Nanobody swaps against a predicted pPIWI-associating nuclease group 2 protein

The target is a predicted pPIWI-associating nuclease group 2 domain-containing protein from Novosphingobium sp. AAP83.

Target sequence, possibly one domain of the protein: MFTAVSNLTLDDYPVLNAWDDLDALSSRTIFEGIEAIPGGIVFDEDGHFEVAATIYVTLNYGGSRDEVSMSDSYPAMIYGKVDDLLNVDISECSFDTHSFYSDE

Starting nanobody, numbered sequentially rather than by an antibody scheme: QVQLQESGGGLVQAGGSLRLSCAASGSISSSMVAGWYRQAPGKQRELVAVIPRKQGQSADSVKGRFTISRDNAKNTVYLQMDSLRPEDTAVYYCNAITRKYKREEYWGQGTQVTVSS

This is the structural model for those sequences.
């Protein structure tokens, strides 16, 4: 389970489909990784699950000559299903960018 | 509509310090990323520092010497410039950009910083 989450990249449709909100945070947002939060998994009776996770990104500003980079991270939820053979199929991701826009 | 006005520029000896201020008329939305750029004569404008929220980051060329900050209650963005060098001589501009819904970009008129050796 947690290995399947940590192996997610932008090549995976669930990540790609959710990417726009993160891509909007900078001139060039880079996917760095997703890590599951230990103990943050919930299953239902049909083998559907949701996993609390953190997505890590690099936010870039400026152009190619004068780019300034910042590391950041955001809450994520990962959804999928485990079948009877223990195959994991991740179907959806969501990324919570509210902290970027709020004053702390 | 946001209008930006820089202040705090001037002439300073090498090794000295200046603090630039960028005051906004109108409310700077929390969705706006603020920054400072500079342009020396005959050179292209370059990003010096950016502050998307409360934590800023400076460009490598000025890292450790320049610090960006913002005070949203005062609608003001600052650039603290320490250990100034003659190559820091330029017109400094502040800007504010949002990409949340529609790209909006606002620029100040600029303030001259001159560092003498």
């Amino acid at each position: 389970m947690f290995t399947a989450v940590s192996n997610l990249t932008l090549d995976d449709y669930p990540v790609l489909n959710a990417w726009d909100d993160l891509d909007a945070l900078s001139s060039r947002t880079i996917f760095e990784g997703i890590e599951a939060i230990p103990g943050g998994i919930v299953f239902d009776e049909d083998g559907h699950f949701e996993v609390a996770a953190t997505i890590y990104v690099t936010l870039n500003y400026g152009g190619s000559r004068d780019e300034v980079s910042m590391s950041d991270s955001y809450p994520a939820m990962i959804y999928g299903k485990v079948d009877d053979l223990l195959n994991v199929d991740i179907s959806e991701c969501s990324f919570d960018t509210h902290s970027f826009y709020s004053d702390e | 509509q946001v209008q930006l006005q820089e202040s705090g520029g001037g002439l300073v000896q090498a090794g000295g310090s200046l603090r630039l201020s960028c005051a906004a008329s109108g409310s700077i939305s929390s969705s706006m990323v603020a920054g400072w750029y500079r342009q020396a004569p005959g050179k292209q404008r370059e990003l010096v520092a950016v502050i998307p929220r409360k934590q800023g980051q400076s460009a490598d060329s000025v890292k450790g010497r320049f610090t960006i900050s913002r005070d949203n209650a005062k609608n003001t963005v600052y650039l603290q410039m320490d250990s100034l060098r003659p190559e820091d001589t330029a017109v400094y501009y502040c800007n504010a950009i949002t990409r949340k819904y529609k790209r909006e970009e606002y620029w100040g008129q600029g303030t001259q910083v001159t560092v003498s050796s």

All structures and binding calls here come from prediction, not measurement.

In a word, the prediction for P52N is better, and by a wide margin. The binder's Pro52, in CDR2, lies against the target's Tyr61, Met70 and Phe100. Asn52 stays against Phe100, gives up Met70 and forms a hydrogen bond to Tyr61. The pose shifts as well: the binder's Met32 reaches the target's Phe100 and Tyr101, its Ser31 leaves Tyr101, and its Arg53 meets Tyr101 while losing a salt bridge to the target's Asp72. A small amide can offer a tyrosine a polar partner where proline's ring cannot, which plausibly contributes, although the shift makes the cause harder to isolate. This mutant becomes the reference.

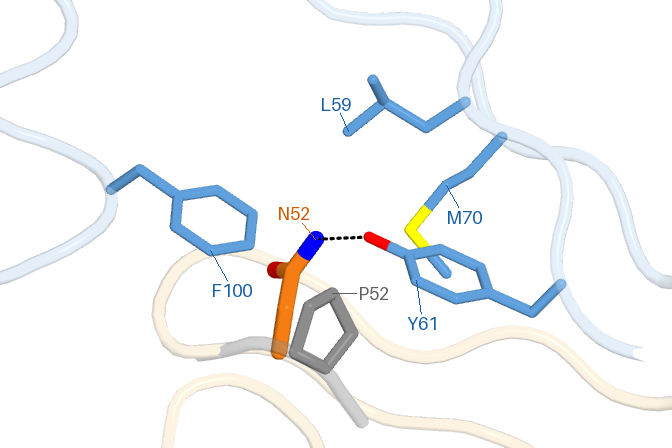
P52N, with the old side chain in gray, the new one in orange and the target's Leu59, Tyr61, Met70 and Phe100 in blue. Here and below, any dashes link polar atoms that lie close in one sampled model; the text goes by what most predictions agree on, which may be fewer bonds.

With S58G, predicted binding to the target is essentially unaffected. The binder's Ser58, also in CDR2, only grazes the target's Val68, and glycine does the same. Elsewhere, the binder's Ser30 gains a hydrogen bond to the backbone of the target's Tyr101, and its Arg99 settles against the target's Ser26 and Phe100, while its Met32 loses Phe100 and Tyr101. The serine side chain seems to contribute little, and the reference is unchanged.

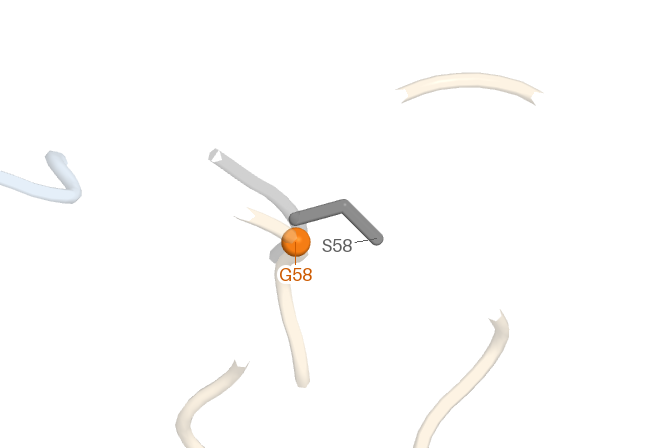
S58G, with no target residue close enough to be drawn.

The binder bearing N52Y/R53Q is predicted to engage the target far less tightly than the reference does. In the reference, the binder's Asn52 bonds to the target's Tyr61, and its Arg53 lies along the target's Phe100, Tyr101 and Ser102, with a salt bridge to Asp103. The mutant cannot be placed on the target reliably, so there are no new contacts to read. Tyrosine may be too large for the space at 52, and glutamine removes a charge, but the two effects cannot be separated. Neither swap is kept.

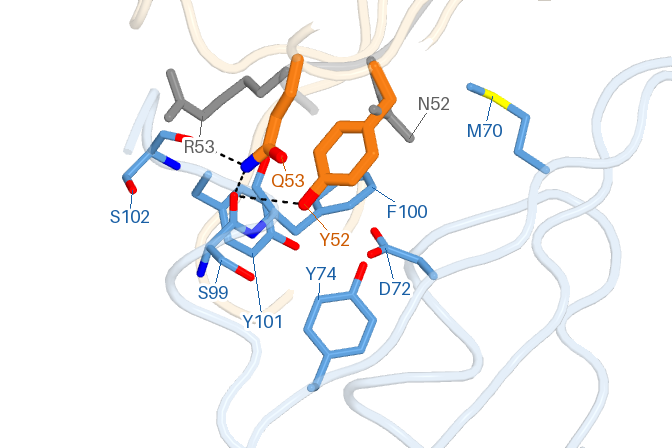
N52Y/R53Q, shown with the target's Met70, Asp72, Tyr74, Ser99, Phe100, Tyr101 and Ser102.

From what the model says, V50I likely diminishes binding. The binder's Val50, in CDR2, rests against Tyr61 and Val68 on the target's strands. Isoleucine keeps both and also reaches the target's Met70, so the contacts alone do not explain the loss. One possibility is that valine already fills the space and an extra carbon crowds it. Valine stays.

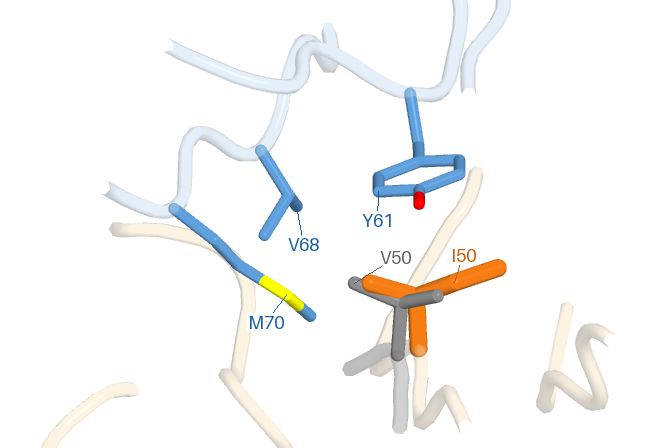
V50I, shown with the target's Tyr61, Val68 and Met70.

Summed up in a word, the prediction for Q55A/K100F is worse. The binder's Gln55, in CDR2, lies against the target's Met70 and hydrogen-bonds to the backbone of Ser71, whereas alanine only brushes Met70. In CDR3, the binder's Lys100 forms a salt bridge with the target's Asp21 and touches Tyr101; the phenylalanine that replaces it meets the target's Leu25 instead. The binder's Val33 also gains the target's Phe100, and its Glu46 loses the target's Asp66. Both swaps remove a polar interaction, and either could be responsible. The pair is dropped.

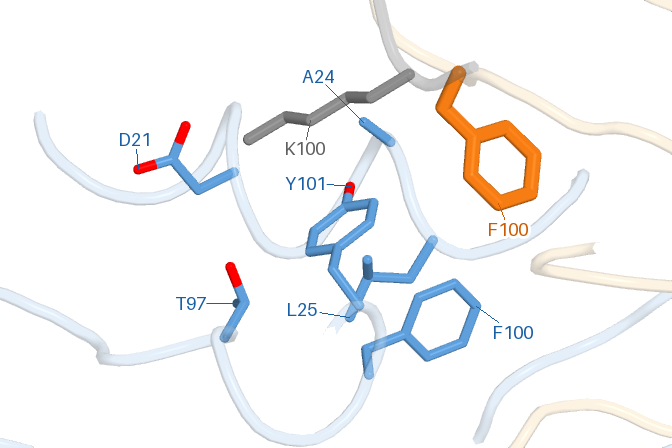
K100F, shown with the target's Asp21, Ala24, Leu25, Thr97, Phe100 and Tyr101.

Under G56P/S58K, predicted binding is greatly diminished. The binder's Gly56 and Ser58 make only glancing contact with the target's Met70 and Val68, respectively, yet the mutant has no dependable placement on the target. Proline restricts the backbone where glycine leaves it free, so it may distort CDR2. The long, charged lysine could also be at fault, and this mutant does not distinguish the two. The reference stands.

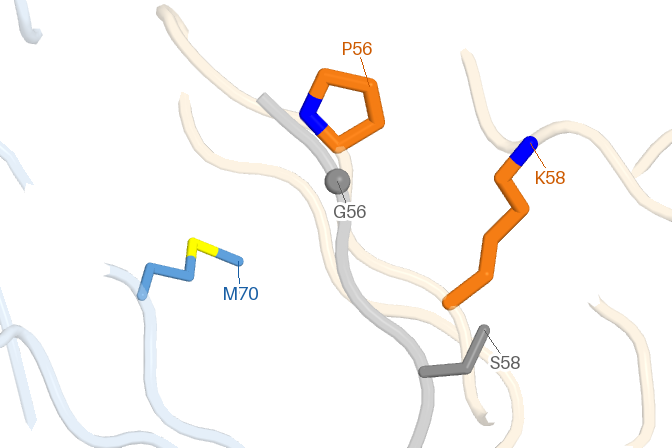
G56P/S58K, shown with the target's Met70.

The binder bearing G56T is expected to engage the target about as tightly as the reference does. Like the binder's Gly56, threonine merely skims the target's Met70. The binder's Arg99 gains a hydrogen bond to the backbone of the target's Ala24, and its Met32 loses the target's Phe100 and Tyr101. Position 56 therefore appears not to require glycine, though this says little about proline, whose ring constrains the backbone much more. The swap is not carried forward.

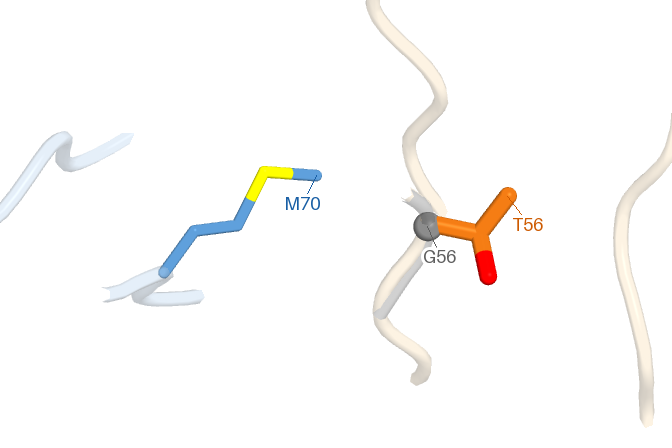
G56T, shown with the target's Met70.

According to the model, A59P likely weakens binding. The binder's Ala59, at the end of CDR2, is just within reach of the target's Val68, and proline makes fuller contact with it. That change does not account for the result. Proline's rigidity and missing backbone NH may cost the nanobody more than the contact returns. Alanine is retained.

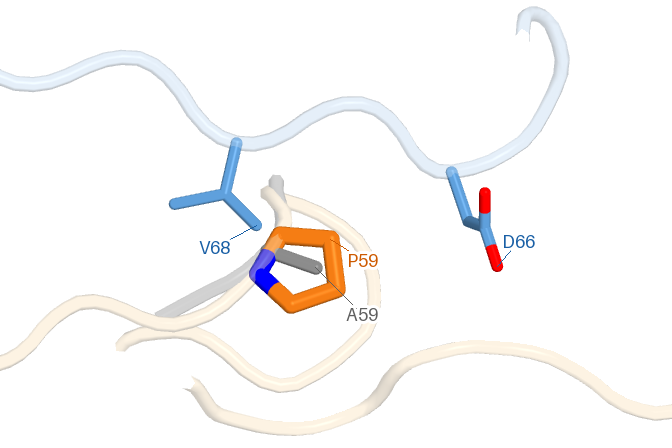
A59P, shown with the target's Asp66 and Val68.

The one-word prediction for Q55G is worse. Removing the binder's Gln55 side chain takes away the hydrogen bond to the backbone of the target's Ser71 and most of the contact with Met70. The binder's Asn52 picks up Met70, but its Arg53 loses the salt bridge to the target's Asp103. Together with the earlier mutant containing Q55A, this suggests that position 55 benefits from a side chain long enough to lie over the methionine and bond to the strand's backbone. Glutamine stays.

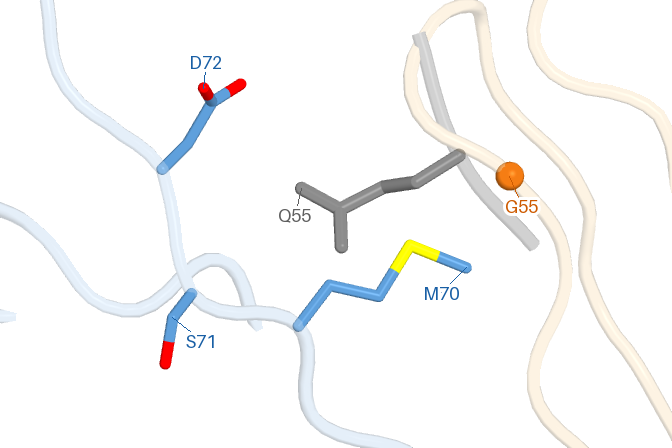
Q55G, shown with the target's Met70, Ser71 and Asp72.

With R53P, predicted binding is enhanced. The binder's Arg53 touches the target's Phe100, Tyr101 and Ser102 and pairs with Asp103, and of these proline keeps only Phe100. Its neighbors rearrange: the binder's Ser30 meets the target's Asp103, Ser31 meets Tyr101, and Lys54 meets Tyr74. Meanwhile the binder's Met32 leaves the target's Phe100 and Tyr101, and its Glu46 leaves Asp66. A compact nonpolar ring suits an aromatic neighbor, and proline may also hold CDR2 in a useful shape. The arginine's salt bridge is evidently dispensable in the model. The new reference carries P52N/R53P.

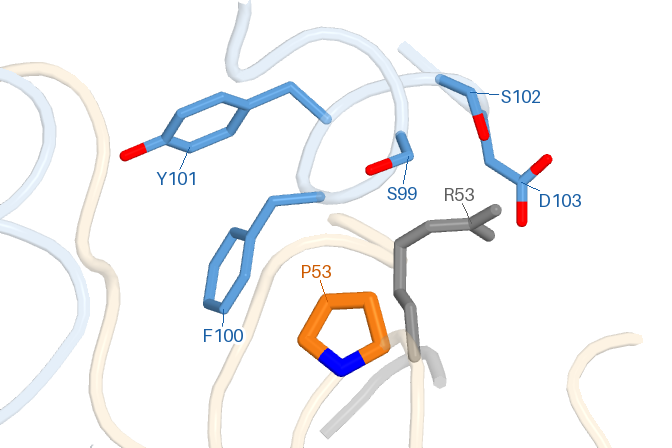
R53P, shown with the target's Ser99, Phe100, Tyr101, Ser102 and Asp103.

The binder bearing K100R is predicted to hold the target about as tightly as the reference does. In the current reference, the binder's Lys100 lies against the target's Tyr101 and forms a salt bridge with Glu104. Arginine reproduces both interactions, as one might expect of another long, positive side chain beside an acidic loop. Lysine is kept.

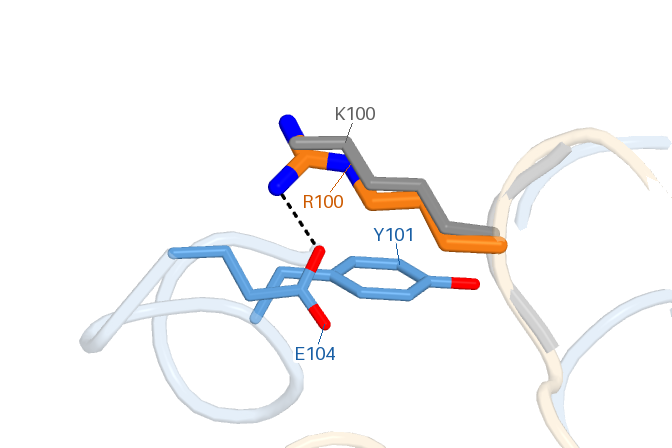
K100R, shown with the target's Tyr101 and Glu104.

Going by the model, S31G/I97W likely enhances binding. In CDR1, the binder's Ser31 touches the target's Tyr101 and hydrogen-bonds to Glu104, while glycine only grazes the target's Phe100 and Tyr101. In CDR3, the binder's Ile97 has no consistent contact, but tryptophan reaches the target's Ser26 and Tyr61. The binder's Ser30 also gains Tyr101, and its Arg99 moves from the target's Ser26 and Phe100 to Ala24. The large indole, covering surface that isoleucine does not, is an attractive explanation, but neither swap is tested alone and the credit belongs to the pair. Both join P52N/R53P in the reference.

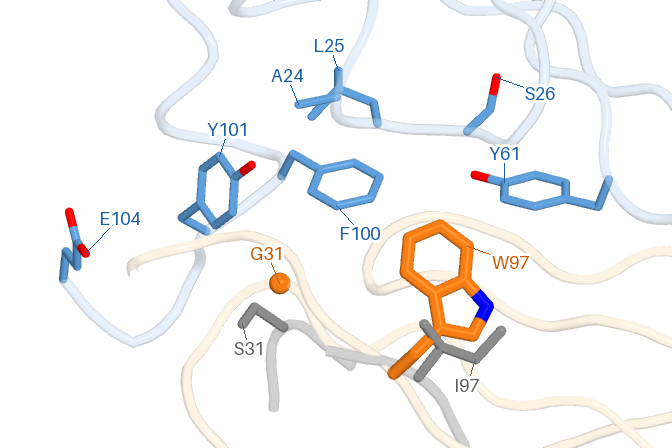
S31G/I97W, shown with the target's Ala24, Leu25, Ser26, Tyr61, Phe100, Tyr101 and Glu104.

In a word, the prediction for K54R is neutral. The binder's Lys54, in CDR2, sits among the target's Asp72, Tyr74, Ser99 and Phe100, with a salt bridge to Asp72 and a hydrogen bond to Ser99. Arginine preserves all of this and adds a hydrogen bond to the backbone of the target's Ser73, without a clear benefit. Either residue seems to supply what the site needs, a long stem beside the aromatic rings and a positive tip for the aspartate. The reference keeps lysine.

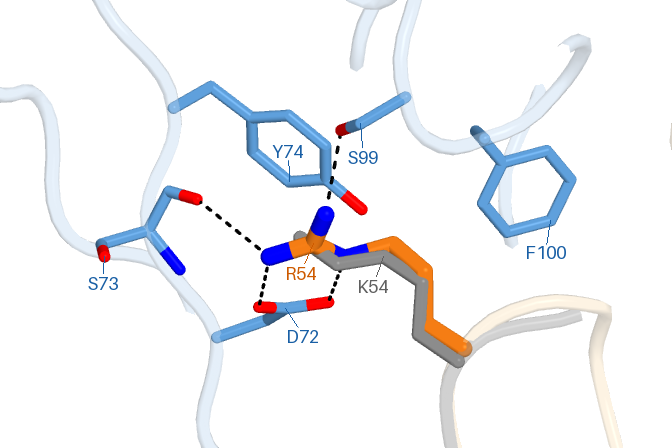
K54R, shown with the target's Asp72, Ser73, Tyr74, Ser99 and Phe100.

When K100R is examined in the reference that now includes S31G/I97W, predicted binding is essentially unaffected. Arginine stays against the target's Tyr101, as the binder's Lys100 does, but its salt bridge goes to the target's Asp103 rather than Glu104. The binder's Ser30 loses Tyr101. The two acidic partners appear roughly interchangeable, and the swap is not adopted.

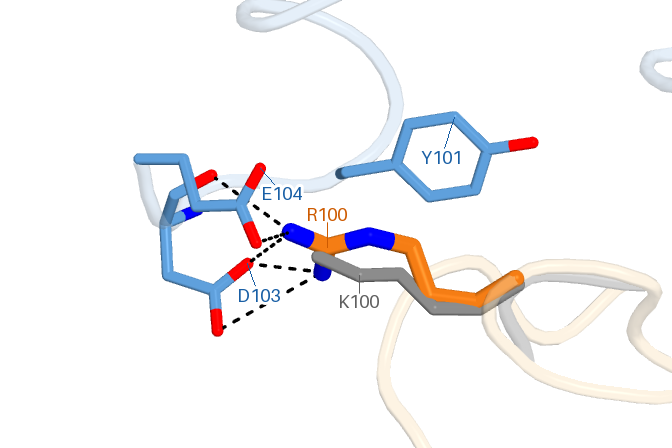
K100R, shown with the target's Tyr101, Asp103 and Glu104.

The binder bearing K54R/Q57N is expected to engage the target about as tightly as the reference does. The binder's Arg54 again keeps the lysine's contacts and adds the bond to the backbone of the target's Ser73. In the same loop, the binder's Gln57 lies across the target's Val68 and Met70; asparagine keeps these and hydrogen-bonds to the backbone of Ser69. The added bonds bring no clear gain, perhaps because they only replace bonds to water. Neither swap is carried forward.

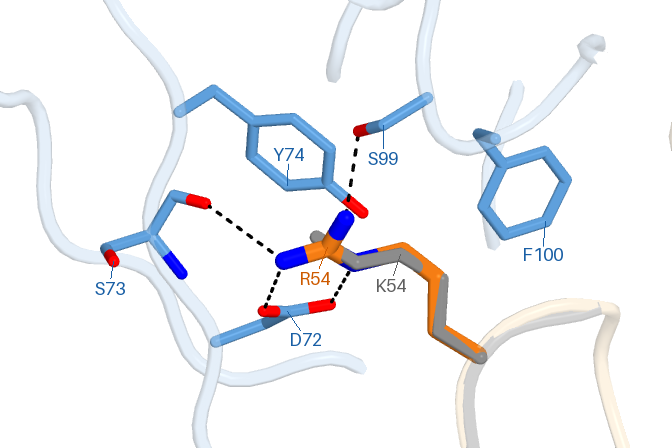
K54R, shown with the target's Asp72, Ser73, Tyr74, Ser99 and Phe100.

From what the model says, Q57N alone likely has little effect on binding. The binder's Asn57 covers the target's Val68 and Met70, as glutamine does, and again bonds to the backbone of Ser69. Since K54R is also neutral by itself, the double mutant is unlikely to be hiding a gain offset by a loss. Both amides seem to fit, and glutamine remains.

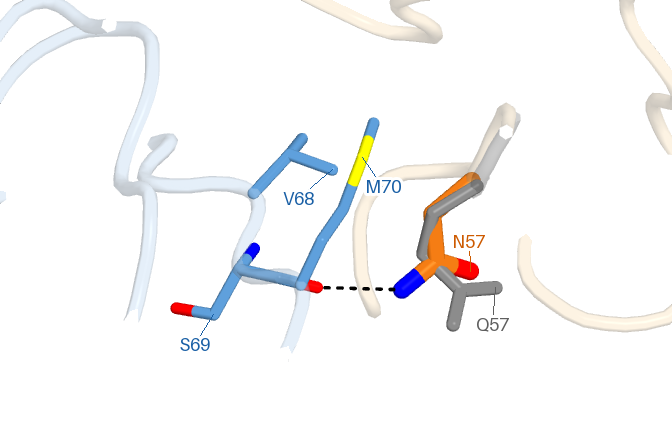
Q57N, shown with the target's Val68, Ser69 and Met70.

Put briefly, the prediction for Q57Y is much worse. Tyrosine touches the same target residues as the binder's Gln57, Val68 and Met70, so the contacts do not explain the drop. Given that glutamine and asparagine are both accepted, a bulky, rigid ring may fit poorly against this strand, even beside hydrophobic neighbors. The swap is discarded.

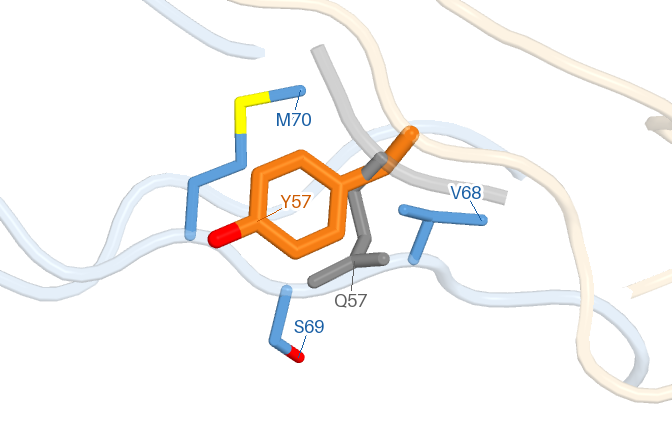
Q57Y, shown with the target's Val68, Ser69 and Met70.

With N52A, predicted binding is sharply diminished. Alanine still touches the target's Phe100 but cannot make the hydrogen bond from the binder's Asn52 to the target's Tyr61. The binder's Lys54 also loses its close fit against the target's Asp72 and its hydrogen bond to Ser99, and the binder's Ser30 leaves Tyr101. Asparagine thus outperforms both proline and alanine, and the mutant with tyrosine here also fares badly. The likely reading is that a small polar side chain both bonds to Tyr61 and helps position the rest of CDR2. Asparagine stays.

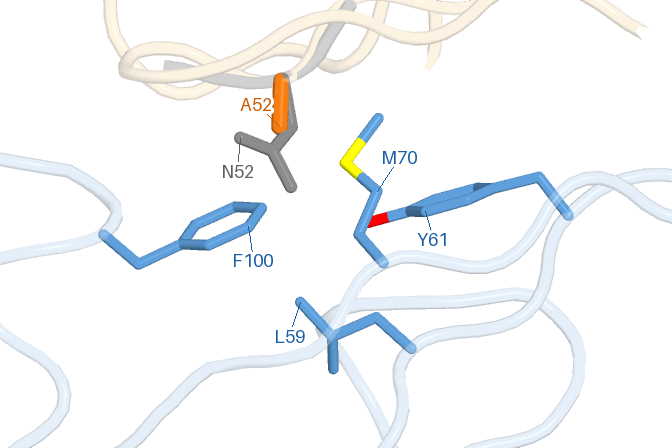
N52A, shown with the target's Leu59, Tyr61, Met70 and Phe100.

The best design overall is S31G/P52N/R53P/I97W, which has a confidently modelled interface and is predicted to bind far better than the starting nanobody.

Final sequence: QVQLQESGGGLVQAGGSLRLSCAASGSISSGMVAGWYRQAPGKQRELVAVINPKQGQSADSVKGRFTISRDNAKNTVYLQMDSLRPEDTAVYYCNAWTRKYKREEYWGQGTQVTVSS

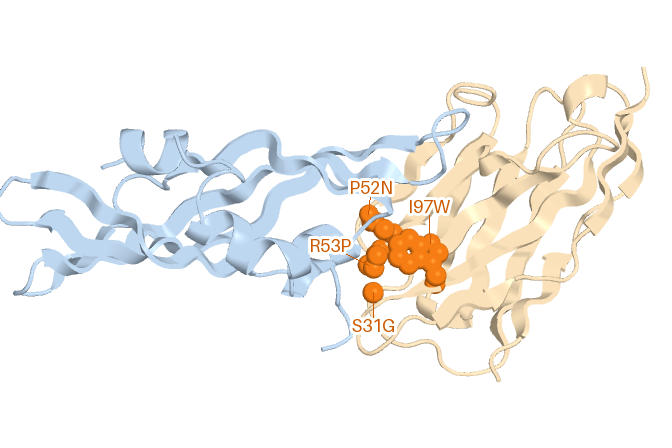
The whole final complex, with the target in pale blue, the binder in pale orange and the side chains that differ from the start as orange spheres.

The predictions favor a binder whose CDR2 fits closely over the target's Tyr61, Val68, Met70 and Phe100. On the binder, that means valine at 50, asparagine at 52 to bond to Tyr61, and proline at 53 against Phe100. They also favor glutamine at 55, reaching Met70 and the Ser71 backbone, and either glutamine or asparagine at 57. Lysine and arginine serve equally at binder positions 54 and 100, facing the target's Asp72 and its Asp103 or Glu104, respectively. The binder's Trp97, favored together with Gly31, extends coverage of the target's Ser26 and Tyr61. The binder's Ser30, Val33, Glu46, Leu47 and Arg99 complete the modelled interface, with Leu47 making a backbone hydrogen bond to the target's Asp66, but none of them is varied.

The predictions disfavor extra bulk at binder positions 50 and 57, alanine at 52, glycine at 55 and proline at 59, as well as the combinations N52Y/R53Q, Q55A/K100F and G56P/S58K. Added contacts alone are a poor guide on this target, where the model appears to reward a well-shaped CDR2 with side chains sized to their sites.